# Minibinder mutations against an ECF sigma-70 factor from Marinicella

The target was the RNA polymerase sigma-70 factor (ECF subfamily) from Marinicella.

Target sequence: MVMQTEKIYIEYLLIQAQMGESVALQKLMPLIQQKMLSYAKRIMQGSADAEDCVQDAMMVVLKKLAQLKDPKAFHGWMYRVINTRCQDHWRRSHANRHGHRVDDMDPQAAAFQTESGEVREQVMDIKKAMSQLPQIQQSVIYLFYFEGFKVAEVAKILEKPAGTIKSLLFDARAAIKSFLKQE

Starting minibinder sequence: DEIENMTEEERQAYLARLHEELQRILERAQNGGEPITPEDMDVFLRLWEGADPDEEEYIEVPREALAYLMN

Here is the predicted structure of the unmutated complex.
């Protein structure tokens, strides 16, 4: 209910802002910024660059807000914008390291190796388990579970086939379960 | 593991029971301040792993549980 109420409120503010209500725009932009920042910090793993990505994404939103024809598509579109900015920034960071352009939307997952007998409180730390997932799996978990998008919607946001989204969800859940079950 | 050897009716009954149990676990944690036990976490993980992402009736409570655990 809370997630649906917020979506309805954002759609209302968007419609009012498109009609020229400056107060609606003033209320809308901080809400968008907060949602984008939460996403960017998650997939950039708290990188200082998350704020730069959000700044770039907010400029895109401001430029195209009046052109959005379907307010119900706004949430998905918003996440596609911020995801594109984060991916571009991530690629540039890797290119600077070697002077190569590397389009690595699925960074190789580091094999997680742990000793048996770890403390149970640390084993139940789902935040830590999620932070060790590849970036694409973190995006899929965030969009599907935290934002409540359906598989088809996540597929559109991340520009991947729906079958790939389901495979990424399966892999992410298995990896988190494995991390948490280490005793 | 055991889910792959079930009939579809058995799978649906299994998931429904886990879903109800997870809902009770969340109510105790949120209202009573009771800690999440390893047994409670196992209920969450079994439901989370066993539910197909397109089976929306088994997704809402896992979404709620994940949000609680991340805080």
């Amino acid at each position: 209910m809370v997630m649906q109420t917020e979506k309805i409120y954002i759609e209302y503010l968007l419609i009012q802002a498109q009609m020229g209500e400056s107060v609606a725009l003033q209320k809308l932009m901080p809400l968008i910024q907060q949602k984008m920042l939460s996403y960017a910090k998650r997939i950039m793993q708290g990188s200082a660059d998350a704020e730069d990505c959000v700044q770039d994404a907010m400029m895109v939103v401001l430029k195209k807000l009046a052109q959005l024809k379907d307010p119900k598509a706004f949430h998905g579109w918003m996440y596609r914008v911020i995801n594109t900015r984060c991916q571009d920034h991530w690629r540039r960071s890797h290119a600077n390291r070697h002077g190569h352009r590397v389009d690595d939307m699925d960074p190789q997952a580091a094999a997680f190796q742990t000793e048996s007998g770890e403390v149970r409180e640390q084993v139940m730390d789902i935040k830590k388990a999620m932070s060790q997932l590849p970036q694409i799996q973190q995006s899929v978990i965030y969009l599907f579970y935290f934002e409540g998008f359906k598989v088809a919607e996540v597929a559109k946001i991340l520009e991947k086939p729906a079958g790939t989204i389901k495979s990424l969800l399966f892999d992410a859940r298995a990896a988190i379960k494995s991390f948490l079950k280490q005793e | 593991d055991e889910i792959e050897n079930m009939t579809e009716e058995e799978r649906q009954a299994y998931l429904a029971r886990l879903h109800e149990e997870l809902q009770r676990i969340l109510e105790r944690a949120q209202n009573g301040g009771e800690p999440i036990t390893p047994e409670d976490m196992d209920v969450f993980l079994r439901l989370w792993e066993g539910a197909d992402p397109d089976e929306e009736e088994y997704i809402e409570v896992p979404r709620e549980a994940l949000a609680y655990l991340m805080n």

All structures and effects described here were computed, and none came from a binding measurement.

## 1. Position 41, M to S

Mutating M to S at position 41 was predicted to be very harmful. In the starting design, M41 lay in the binder's second helix and only grazed the target's L180. The mutant could not be placed reliably on the target. So slight a contact does not explain so large a loss, though serine's weaker preference for helices may have contributed. M41 was kept.

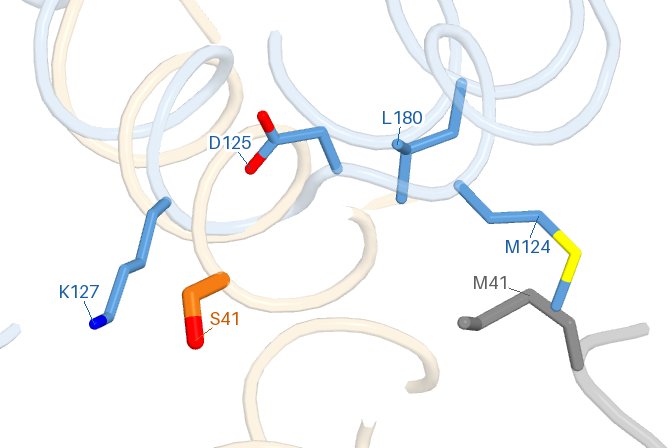
M to S at position 41, overlaid on the earlier design's pose near target M124, D125, K127 and L180, with the old side chain gray, the new one orange and target residues blue. Each close-up shows one of several predicted models, with close polar atoms joined by dashes; a bond that most other predictions lack is treated as absent in the text.

## 2. Position 52, D to L

With D to L at position 52, computed binding went down. D52, in the loop between the binder's second and third helices, had formed a salt bridge with the target's K166. Leucine has no charge to offer a lysine, and the mutant's position on the target was uncertain. Losing the charge pair was a plausible cause, and the aspartate stayed.

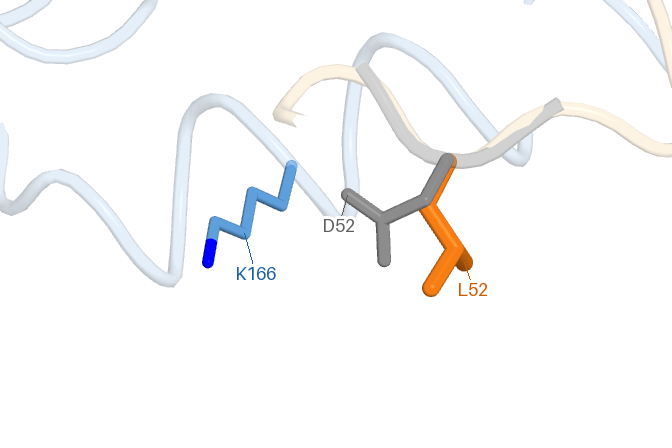
D to L at position 52, beside target K166.

## 3. Position 66, L to A

The modelled interaction got much weaker with L to A at position 66. From the binder's third helix, L66 had rested against the target's aromatic Y145 and F146. No dependable complex emerged with alanine, whose methyl group was probably too short to cover those rings. The mutation was dropped.

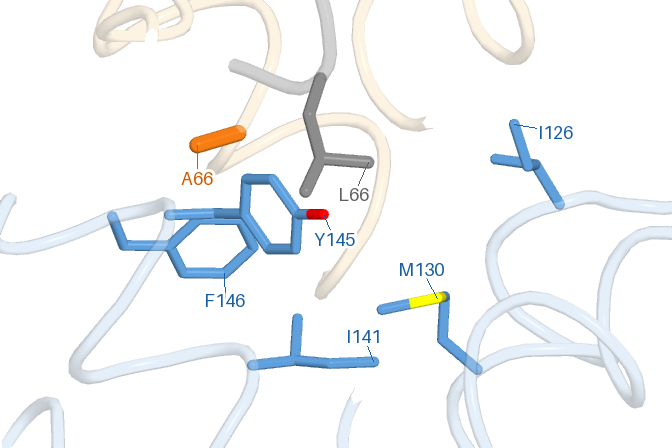
L to A at position 66, with target I126, M130, I141, Y145 and F146.

## 4. Position 56, E to M

Changing E to M at position 56 sent computed binding sharply down. The binder's loop residue E56 had made a salt bridge with the target's K150, and the methionine mutant had no clear binding orientation. An uncharged, greasy side chain may have been a poor neighbour for that lysine. The starting design remained the running best.

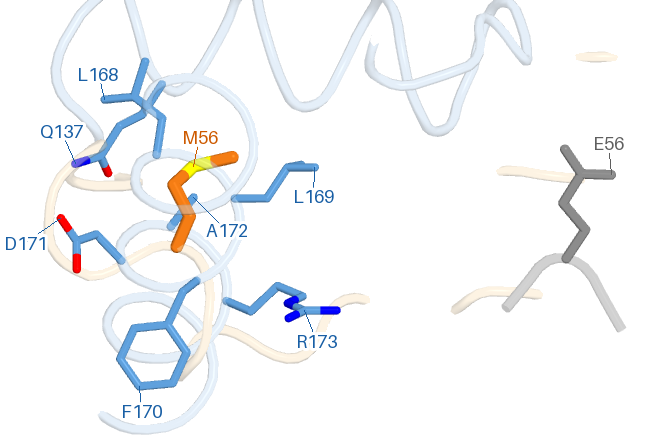
E to M at position 56, superimposed on the earlier design's pose, with target Q137 and L168 through R173.

## 5. Position 63, R to Y

R to Y at position 63 was predicted to be severely harmful. R63, in the binder's third helix, had hydrogen-bonded to the target backbone at F144 and F149 while lying against Y145 and G148. Arginine's flexible chain ends in a group that can donate several hydrogen bonds, which a rigid ring with one hydroxyl cannot match. That probably explained why the mutant lacked a trustworthy pose, and R63 was retained.

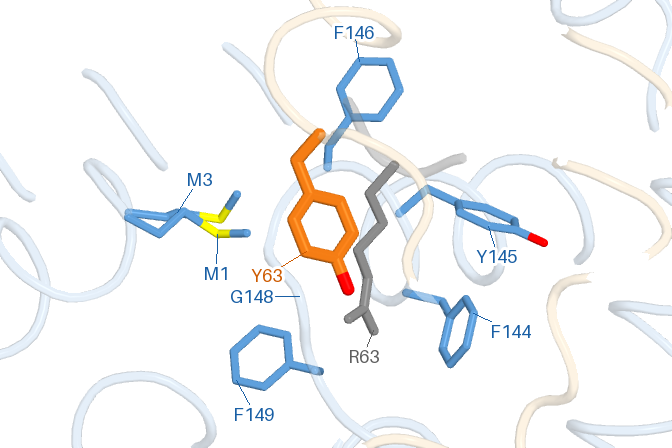
R to Y at position 63, with target F144, Y145, F146, G148 and F149, as well as M1 and M3.

## 6. Position 64, E to R

E to R at position 64 was predicted to be helpful. Neither side chain at this site in the binder's third helix kept in contact with the target, so the contacts did not explain the gain. Reversing a charge on an acidic binder might have eased internal repulsion or changed longer-range electrostatics. This mutant became the running best.

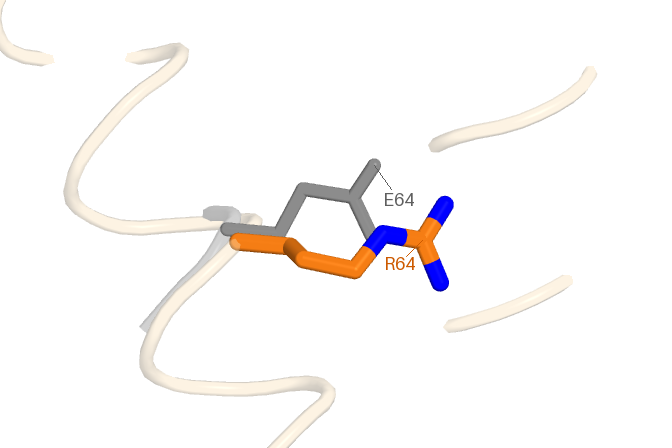
E to R at position 64, with no target residue near enough to draw.

## 7. Position 59, I to Q

The modelled interaction got stronger with I to Q at position 59. Both side chains leaned from the binder's third helix against the target's F144, while the salt bridge from binder E56 to target K150 disappeared in the mutant. No new contact accounted for the improvement. Glutamine may have suited a partly exposed site, since its methylene groups can touch a ring while its amide faces water. Q59 joined R64 in the running best.

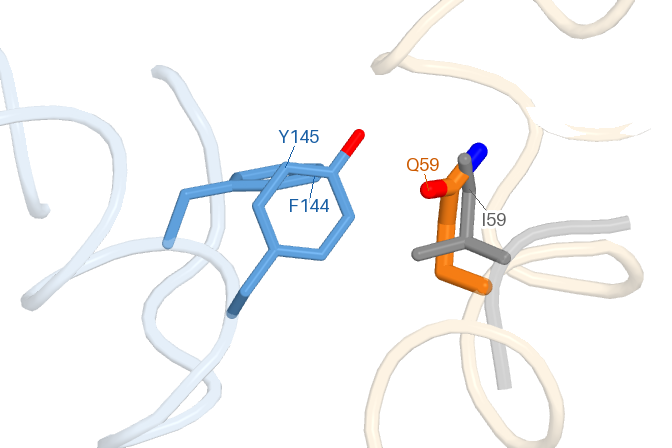
I to Q at position 59, next to target F144 and Y145.

## 8. Position 70, M to F

M to F at position 70 was predicted to be harmless, leaving binding about level with the running best. Near the end of the binder's third helix, M70 had touched the target's K127, M130 and F146, with a backbone hydrogen bond to K127. Phenylalanine covered the same residues and I126, but lacked the hydrogen bond. The gain and loss may have offset each other, and methionine stayed.

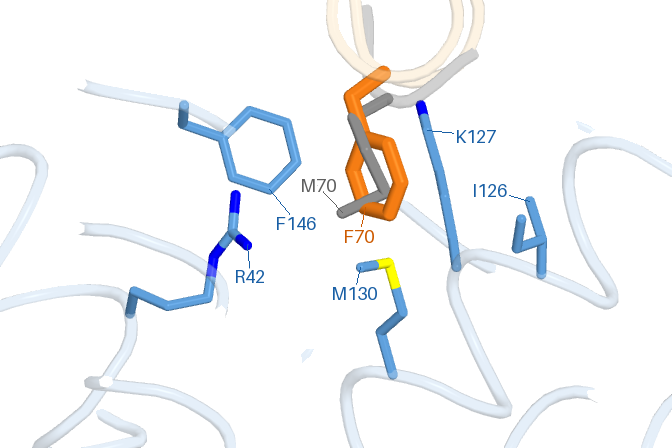
M to F at position 70, with target R42, I126, K127, M130 and F146.

## 9. Position 63, R to L

Computed binding went far down with R to L at position 63. Leucine's side chain could not replace the arginine's hydrogen bonds to the target backbone at F144 and F149, and the mutant's placement was unreliable. Taken with the tyrosine mutant, this suggested that nonpolar bulk near the target's Y145 was insufficient without arginine's reach and donors. The running best kept R63.

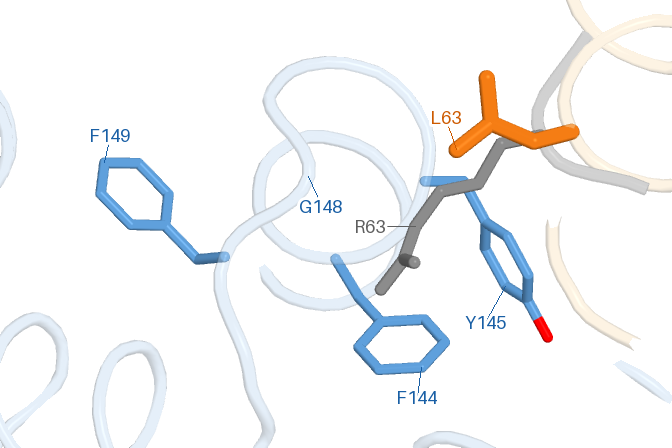
R to L at position 63, with target F144, Y145, G148 and F149.

## 10. Position 56, E to I

Replacing E with I at position 56 made the modelled interaction weaker. In the running best, E56 still lay against the target's K150, though without a salt bridge. Isoleucine made no lasting target contact, and the binder's D54 also stopped resting against the target's K166. As with methionine, a hydrophobic residue seemed ill suited to this acidic loop facing lysines. It was not carried forward.

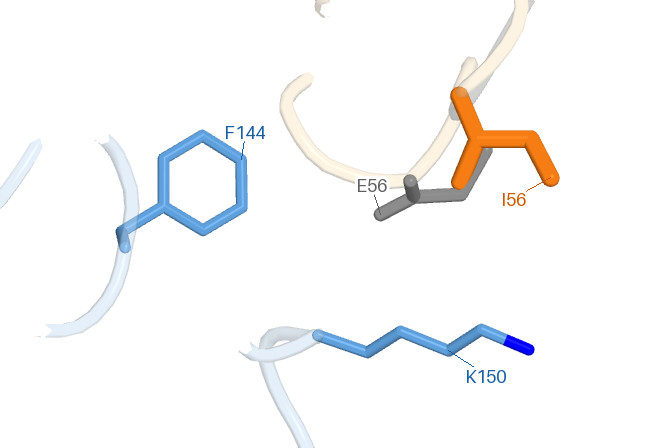
E to I at position 56, near target F144 and K150.

## 11. Position 69, L to Q

For L to Q at position 69, computed binding went down. Glutamine, like leucine, reached the target's I126 from the binder's third helix, but the binder's L66 lost its own contact with that residue. A polar amide was probably a poorer partner for isoleucine and may have loosened the surrounding packing. L69 remained.

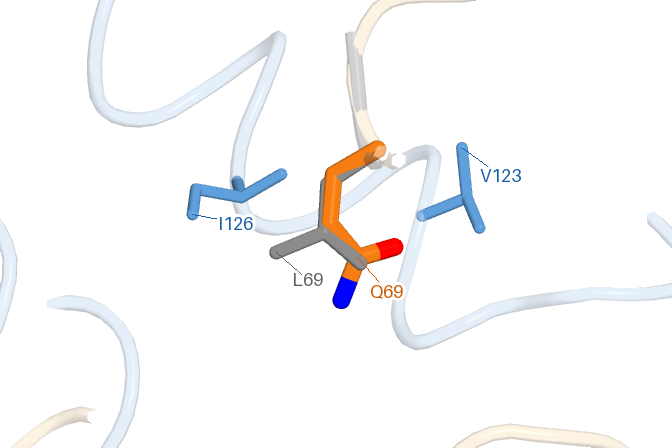
L to Q at position 69, with target V123 and I126.

## 12. Position 49, E to F

Mutating E to F at position 49 made the modelled interaction stronger. E49, in the binder's second helix, had lain along the target's K177 and formed a salt bridge with it. Phenylalanine spread across R173, I176, K177 and L180, where its ring could meet both hydrophobic side chains and the carbon stems of basic ones.

The binder also shifted, bringing its I36, P38 and M41 against the target's V119. It gave up the salt bridge from D42 to target K181, along with packing of W48 against target R173 and of L66 against target I126. The broader nonpolar contact apparently outweighed these losses, and F49 entered the running best.

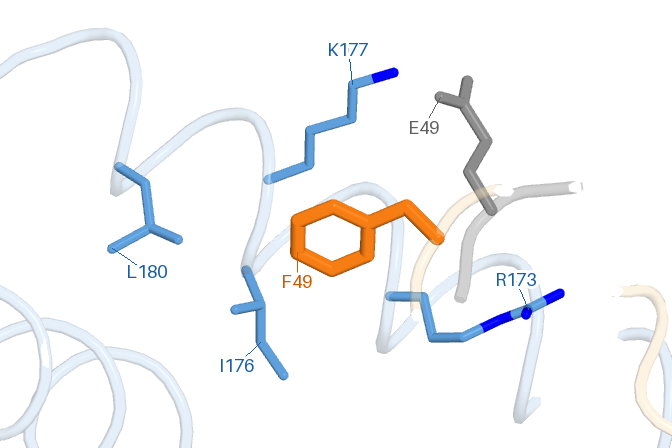
E to F at position 49, with target R173, I176, K177 and L180.

## 13. Position 56, E to I

Made in the design carrying F49, E to I at position 56 was predicted to be very harmful. The contact with the target's K150 vanished again, and this time the binder moved. Its L45 left the target's L180, and its R63 lost the hydrogen bond to the backbone of target F149. The glutamate may therefore have helped to position parts of the interface beyond its own loop, and it was kept.

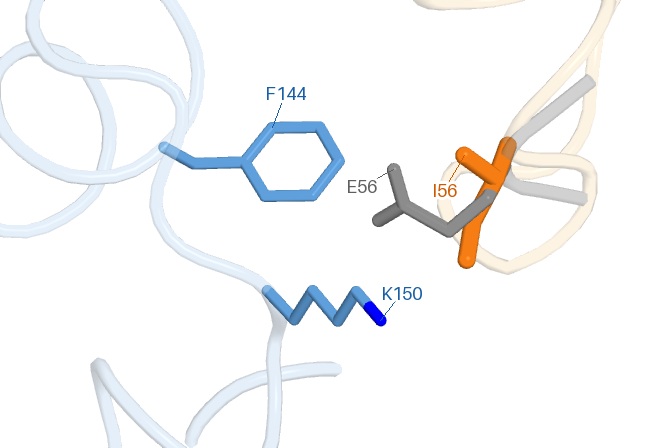
E to I at position 56 in the F49 design, near target F144 and K150.

## 14. Position 70, M to F

With F49 present, M to F at position 70 left computed binding essentially unchanged. M70 had been touching the target's V123, I126, K127 and F146. Phenylalanine exchanged V123 for M130, and the binder's Y68 gained a hydrogen bond to the target's E115. The patch again appeared to accept either large hydrophobic residue, and the running best retained M70.

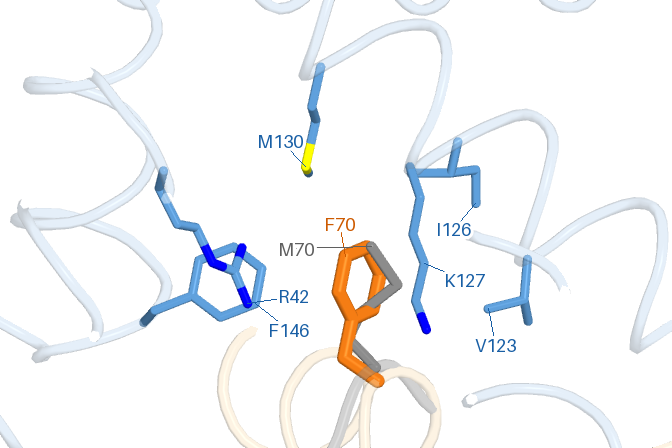
M to F at position 70 in the F49 design, with target R42, V123, I126, K127, M130 and F146.

## 15. Position 68, Y to F

Y to F at position 68 was predicted to be harmless but brought no gain. Y68, in the binder's third helix, had only brushed the target's E115, and phenylalanine had no persistent contact. The hydroxyl seemed to contribute little, and the running best was unchanged.

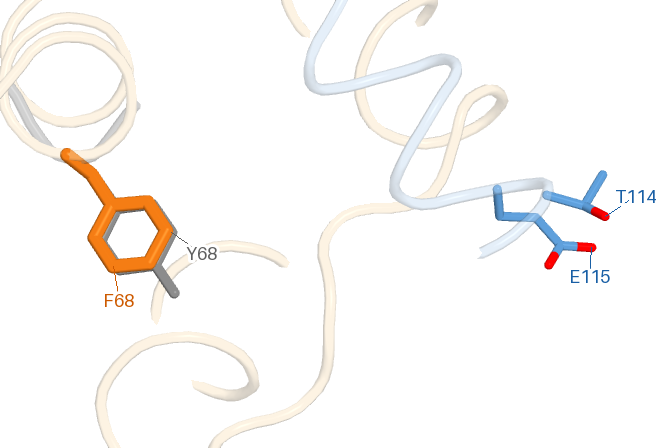
Y to F at position 68, near target T114 and E115.

## 16. Position 49, F to Q

Computed binding went down with F to Q at position 49. Where the ring had covered the target's R173, I176, K177 and L180, glutamine only skimmed R173, A174 and K177. The binder shifted, losing the contacts of I36 and M41 with target V119 and of P38 with target E118.

The salt bridge from D42 to target K181 returned, as did contacts of W48 with target R173 and L69 with target I126, but these did not compensate. Both glutamate and glutamine had now fared worse than phenylalanine, suggesting that this site rewarded a broad nonpolar surface. F49 stayed.

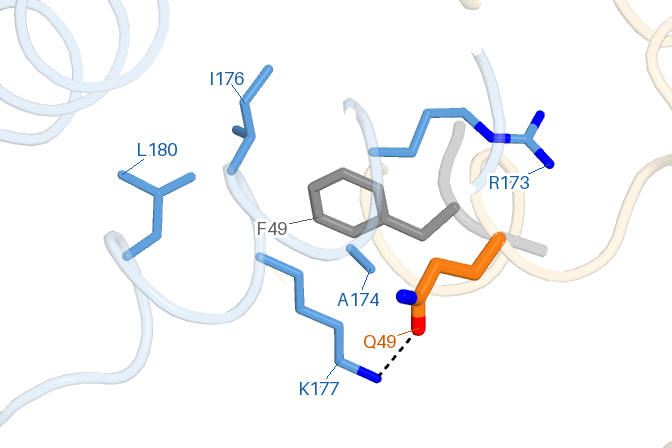
F to Q at position 49, with target R173, A174, I176, K177 and L180.

## 17. Position 33, G to N

The modelled interaction was about as strong after G to N at position 33. Neither residue in this binder loop engaged the target consistently, and the loop apparently tolerated the added side chain. The mutation was not adopted.

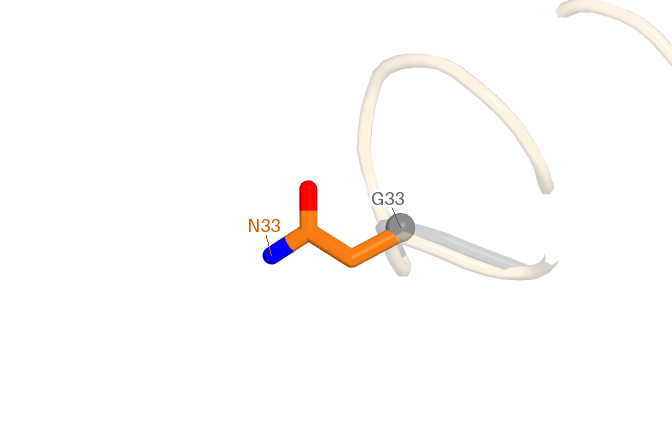
G to N at position 33, with no target residue within drawing range.

## The final design

The best design overall came from mutant 12 and carried E to F at position 49, I to Q at position 59 and E to R at position 64. Its predicted binding was far better than that of the starting design, and its interface was modelled with confidence.

Final sequence: DEIENMTEEERQAYLARLHEELQRILERAQNGGEPITPEDMDVFLRLWFGADPDEEEYQEVPRRALAYLMN

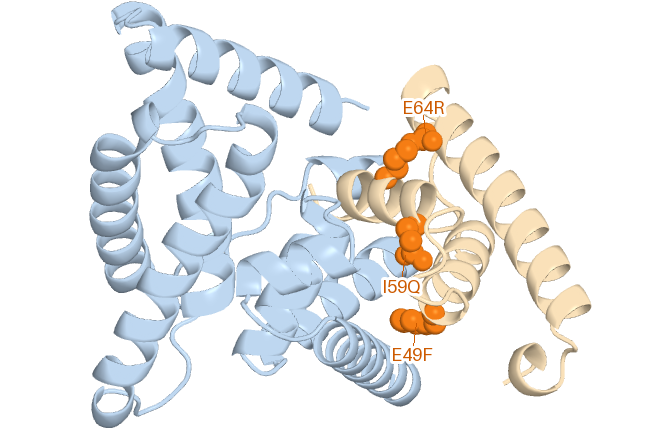
The whole final complex, with the target pale blue, the binder pale orange and side chains that differ from the start as orange spheres.

## What this target wants from a binder

The predictions favored large hydrophobic side chains on the binder's second and third helices: phenylalanine at 49 against the target's R173, I176, K177 and L180, leucine at 66 against Y145 and F146, leucine at 69 near V123 and I126, and methionine or phenylalanine at 70. They also favored keeping M41, which ended up against the target's V119 and Q122. The binder's L45 and W48 contributed nonpolar contacts too, but were never mutated.

Among polar residues, the predictions favored arginine at 63 for the target backbone at F144 and F149, and acidic residues at 52 and 56 in the loop facing the target's K166 and K150. Glutamine at 59 and arginine at 64 were preferred for reasons the contacts did not reveal. The changes to avoid, by these predictions, were hydrophobic replacements at 52, 56 or 63, small side chains at 41 or 66, and polar ones at 49 or 69.